# An antibody against the cysteine loop of a TusA-family protein

A cysteine, set in a loop between an arginine and a proline, marked this site on tRNA 2-thiouridine synthesizing protein A/cysteine desulfurase from Actinomycetes. Neighbouring helices supplied most of the remaining surface.

Target sequence: MSAPAPDLELDCRDLRCPRPVIELARHLAEVPVGGVLAVVATDVAARTDVPAWCRMRGQEFLGEDAADDGAPRYLVRRLS

Starting antibody Fv: VH: QITLKESGPTLVKPTQTLTLTCTVSGFSLTSYKIHWIRQPPGKALEWLGVINVIGVKYYNAAFMSRLTITKDNSKNQVVLTMNNMDPVDTATYYCARSQLLSFYLDYWGQGTLVTVSS VL: DIQMTQSPSSLSASVGDRVTITCKASQDILEFVAWYQQKPGKAPKLLIYDASSRETGVPDRFSGSGYGTDFTFTISSLQPEDIATYFCQQHYDILLTFGQGTKLEIK

All structures and binding effects described here were predicted by computation, not measured. Antibody residues carry HC (heavy chain) or LC (light chain), and unprefixed residues belong to the target. Numbering is sequential along each chain.

## CDR-L3 and the arginines

Round 1 tried LC Y92N + LC D93F. The tyrosine had hydrogen-bonded to R19 and rested against R19 and I22, while the aspartate formed a salt bridge with R16. The pair was predicted to weaken binding greatly, and the starting design stayed the running best. No reliable pose emerged, perhaps because both arginines lost their polar partners at once.

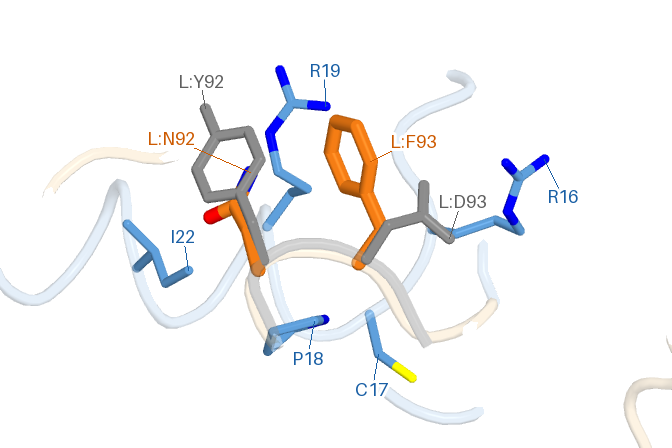
LC Y92N + LC D93F laid onto the earlier pose near R16, R19 and I22, with old side chains gray, new ones orange and target residues blue. Throughout, dashed lines are the polar contacts of just the one model drawn; the text goes by what most predictions agree on, which may be fewer bonds.

## CDR-H1 and CDR-H3

In round 2, HC Y32A removed a ring that had no steady target contact. Predicted binding strengthened, and this became the running best. The alanine made no steady contact either, so the contacts did not explain the gain.

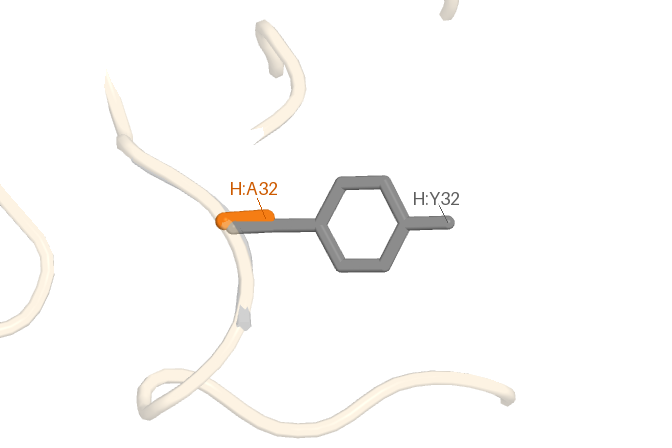
HC Y32A, with no target residue near enough to draw.

Round 3 made HC F103H, where phenylalanine had lain against C17 and P18. Modelled binding was about the same, and the replacement was not kept. Histidine retained P18, while HC Y58 traded C17 for R16. A more polar ring apparently served as well against the proline.

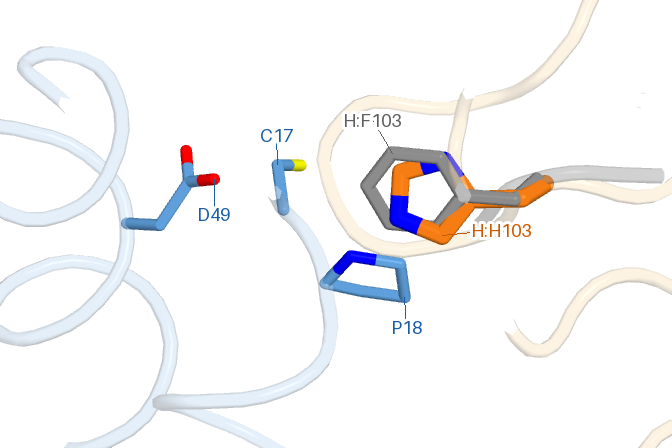
HC F103H beside C17, P18 and D49.

Round 4 combined HC L100N + LC H91F, changing a leucine that contacted A52 and a histidine that grazed P18. Binding was predicted to weaken sharply, and both were dropped. Neither new residue held a steady contact, and the pose shifted, separating HC Y58 from C17, LC Y92 from I22 and LC L95 from R16. A polar amide may have suited the methyl of A52 poorly, but either replacement could have been responsible.

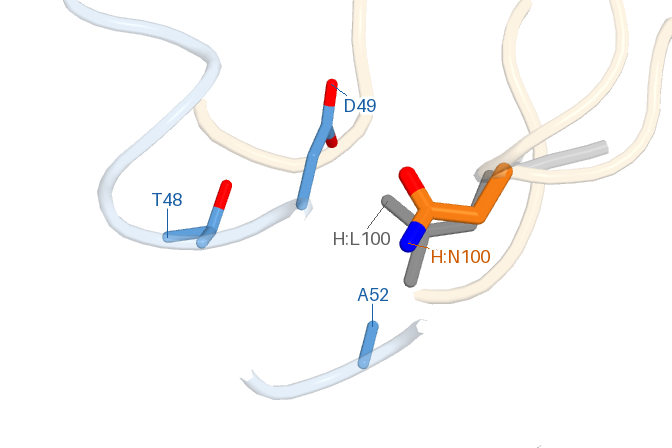
HC L100N near T48, D49 and A52.

HC F103W, in round 5, enlarged the ring that met C17 and P18. It left predicted binding essentially unchanged, and phenylalanine stayed. Tryptophan touched P18 and V21 but not C17, suggesting that covering P18 was what these rings usefully shared.

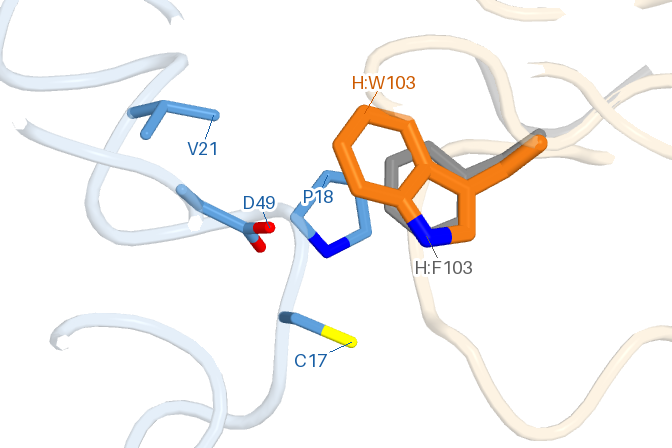
HC F103W with C17, P18, V21 and D49.

## Around CDR-H2

Round 6 introduced HC I54S + HC V56Y, where isoleucine had brushed T48 and valine had sat on V44. The pair was predicted to weaken binding and was set aside. In a shifted pose, serine lay just within reach of D7, and tyrosine met E30, V31 and P32. The ring may have been too bulky beside V44, though its effect was not separated from the serine's.

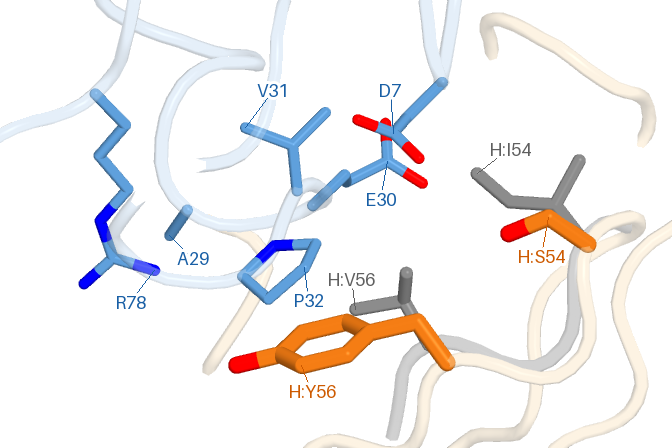
HC I54S + HC V56Y near D7, E30, V31 and P32, with the old binder laid onto the new pose.

Round 7, HC K33N + HC G55D, changed two residues without steady target contacts. Computed binding strengthened, and both joined HC Y32A in the running best. Neither gained a steady contact, and HC Y58 lost C17. A more negative antibody might suit this arginine-bearing site, but the contacts offered no direct explanation.

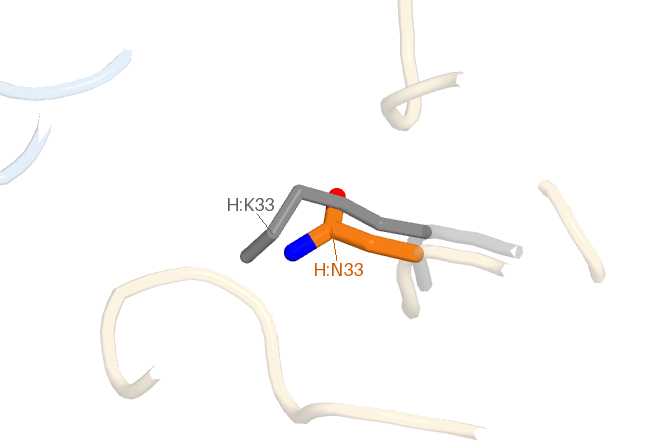
HC K33N, with no target residue within drawing distance.

## P18 and the neighbouring helices

Round 8 tested LC H91L at the histidine that only skimmed P18. This was predicted to weaken binding greatly, so histidine remained. Leucine skimmed P18 too, leaving the loss unexplained by contacts. The histidine might have supported the antibody's loops in a way nonpolar residues could not, which would also fit round 4.

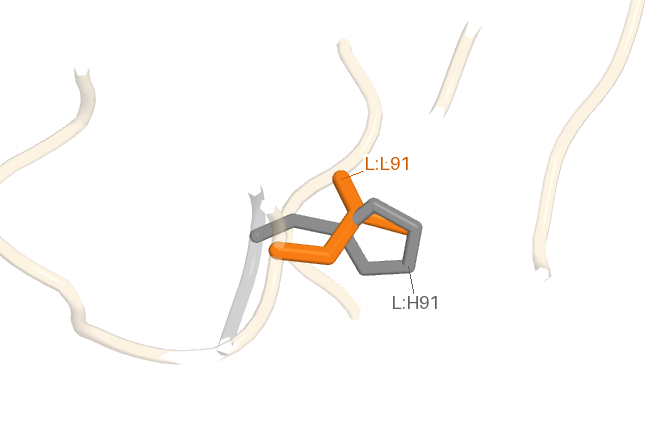
LC H91L, with no target residue close enough to show.

In round 9, HC L101F replaced a leucine nestled among D49, A52, W53 and M56. Predicted binding weakened, and leucine was retained. Phenylalanine kept those partners and added V21, and HC Y58 regained C17, but LC Y92 lost its hydrogen bond to R19. Fitting the larger side chain may have disturbed the interface elsewhere.

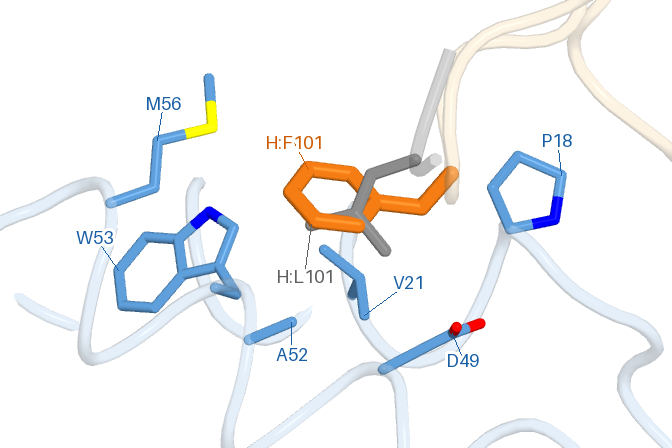
HC L101F among V21, D49, A52, W53 and M56.

Round 10 paired HC I54V + HC F103H, at residues touching T48 and the C17–P18 loop, respectively. Together they were predicted to strengthen binding, and both entered the running best. Valine and histidine kept the same partners, so contacts gave no clear reason. The histidine's neutral result in round 3 hinted at a role for valine, but the background had changed and valine was never tried alone.

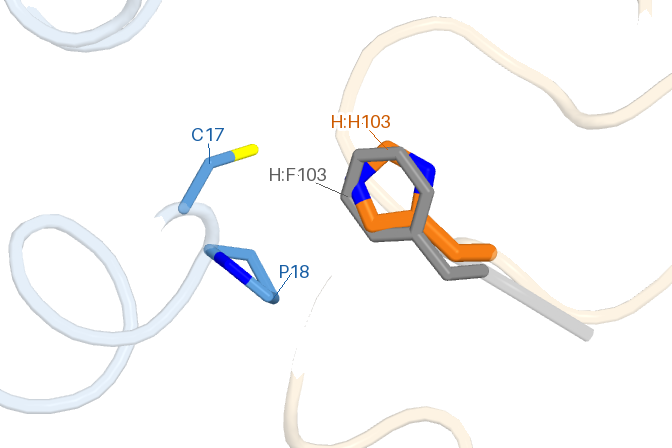
HC F103H against C17 and P18.

## The tyrosines at R19 and D43

Round 11, LC Y92F, took the hydroxyl from the tyrosine that hydrogen-bonded to R19 and leaned on I22. Predicted binding held about level, and the running best stood. Phenylalanine still lay against R19 and I22 without the hydrogen bond, suggesting that the ring mattered more. Losing that bond was therefore unlikely to explain round 9 by itself.

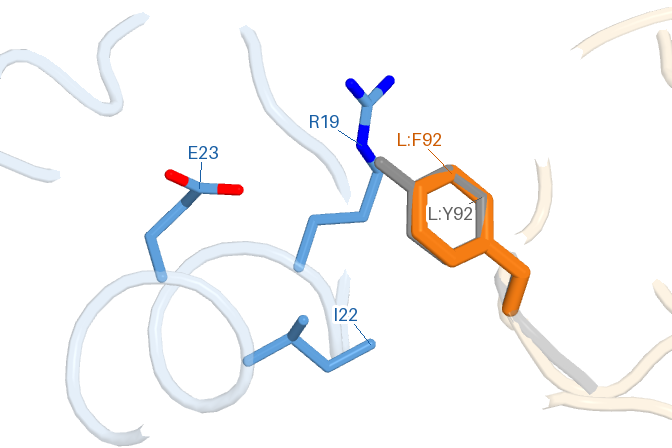
LC Y92F beside R19, I22 and E23.

Round 12 tried HC Y58L + LC Y92G. The HC tyrosine had contacted R16 and hydrogen-bonded to D43, while the LC tyrosine held R19 and I22. Modelled binding weakened severely, and the pair was discarded. The antibody took a different pose, with leucine grazing A29 and the glycine backbone hydrogen-bonding to R26. Removing both rings probably left too little to fix the original orientation.

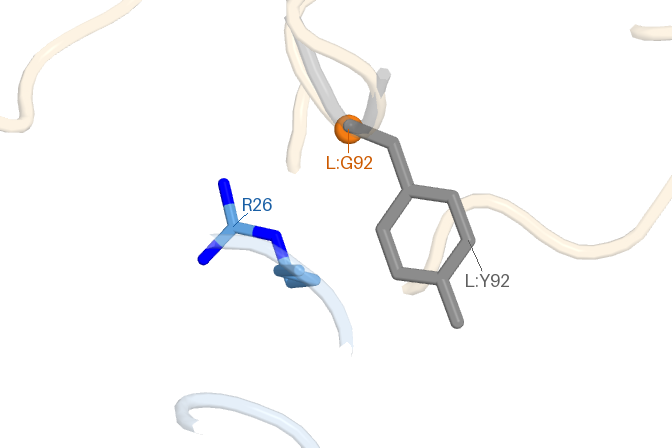
LC Y92G near R26, with the old binder laid onto the new pose.

In round 13, HC Y58F removed only the hydroxyl from the residue spanning R16 and D43. It was predicted to weaken binding and was not adopted. The pose again differed, placing phenylalanine on A29 and E30. Here the hydrogen bond to D43 seemed to help position the antibody.

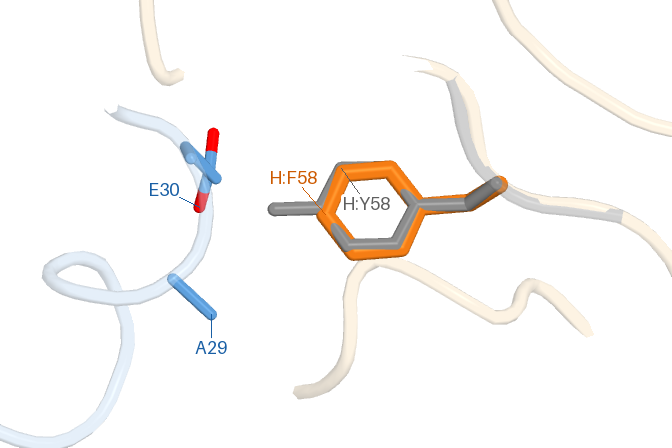
HC Y58F near A29 and E30, with the old binder laid onto the new pose.

## Around R16 and R26

Round 14 made LC L30D + LC D93E, where leucine had rested on R26 and aspartate had paired with R16. Computed binding weakened, so neither was kept. LC D30 formed a salt bridge with R26 and LC E93 formed one with R19, while HC Y58 and LC L95 both lost R16. HC Y58 picked up C17. The new bridges apparently did not repay the loss of contacts around R16, though neither replacement was tested alone.

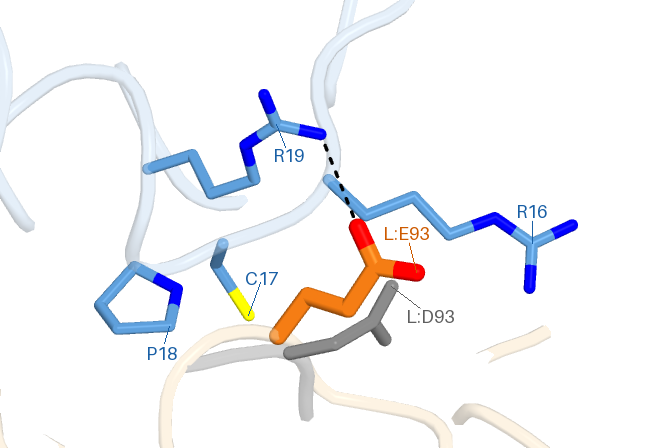
LC D93E with R16, C17, P18 and R19.

Round 15 brought LC Y92F + LC D93I to the tyrosine on R19 and I22 and the aspartate on R16. Binding was predicted to weaken greatly, and the running best was unchanged. No dependable pose was found. Since LC Y92F alone had been neutral in this background, the likely cause was LC D93I, which removed the charge facing R16.

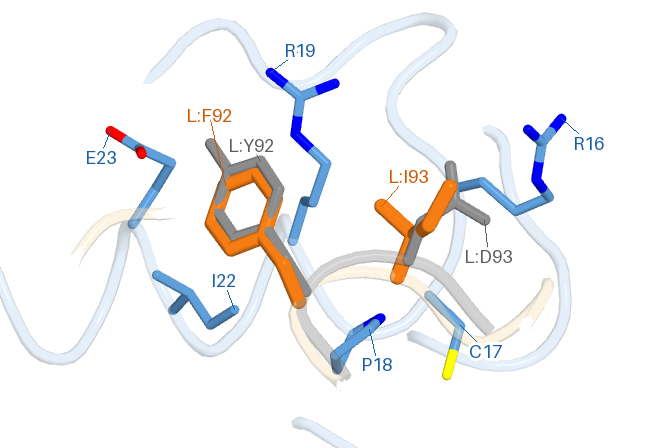
LC Y92F + LC D93I laid onto the earlier pose near R16, R19 and I22.

Round 16 tested HC N52P + LC L95R, replacing an asparagine in faint contact with A45 and a leucine lying against R16. Predicted binding weakened steeply, and the pair was dropped. The antibody could not be placed with confidence. Arginine may have repelled R16, proline may have distorted CDR-H2, or both.

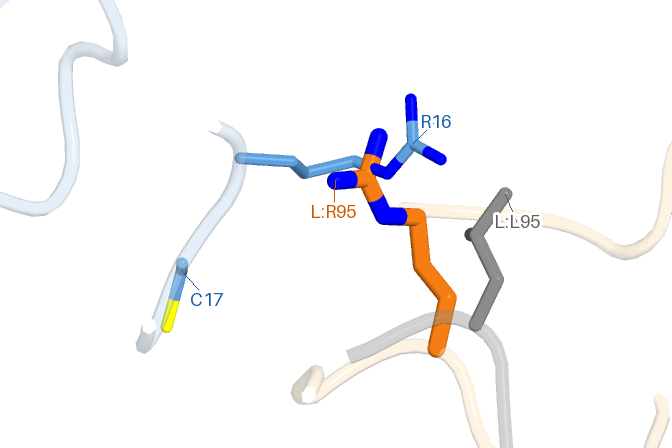
LC L95R laid onto the earlier pose beside R16 and C17.

## The whole interface

The overall best came from round 10 and carried HC Y32A + HC K33N + HC I54V + HC G55D + HC F103H. It was predicted to bind far more strongly than the start, with a confidently modelled interface.

Final design: VH: QITLKESGPTLVKPTQTLTLTCTVSGFSLTSANIHWIRQPPGKALEWLGVINVVDVKYYNAAFMSRLTITKDNSKNQVVLTMNNMDPVDTATYYCARSQLLSHYLDYWGQGTLVTVSS VL: DIQMTQSPSSLSASVGDRVTITCKASQDILEFVAWYQQKPGKAPKLLIYDASSRETGVPDRFSGSGYGTDFTFTISSLQPEDIATYFCQQHYDILLTFGQGTKLEIK

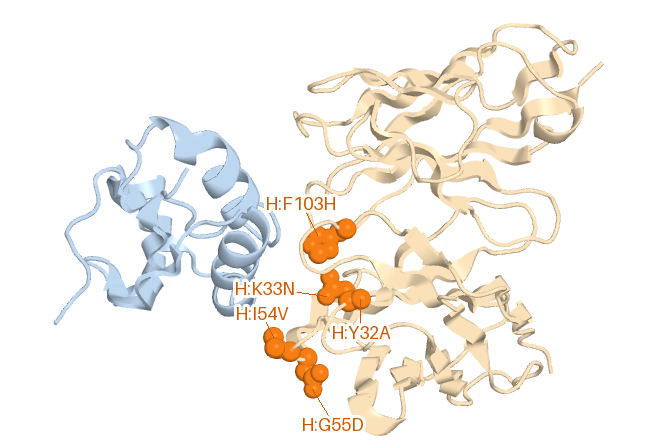
The final complex, with the target pale blue, the binder pale orange and side chains that differ from the start as orange spheres.

The predictions favored surrounding R16 with a short acidic side chain at LC D93, a nonpolar one at LC L95 and a tyrosine at HC Y58, whose hydroxyl also reached D43. They favored an aromatic ring at LC 92 against R19 and I22, leucine over phenylalanine at HC 101 beside W53, and histidine at LC 91. HC 103 accepted several rings over P18.

The best model also kept aliphatic residues at HC 54, HC 56 and HC 100, facing T48, V44 and A52, and at LC 30 against R26. The backbone hydrogen bond from LC I94 to C17 and the contact of LC F32 with I22 were present but untested.

The predictions argued against drawing partners away from R16, stripping the interface rings, or adding bulk and salt bridges simply to gain contacts. Predicted gains came from heavy-chain replacements that lay outside the contact surface or preserved its existing partners.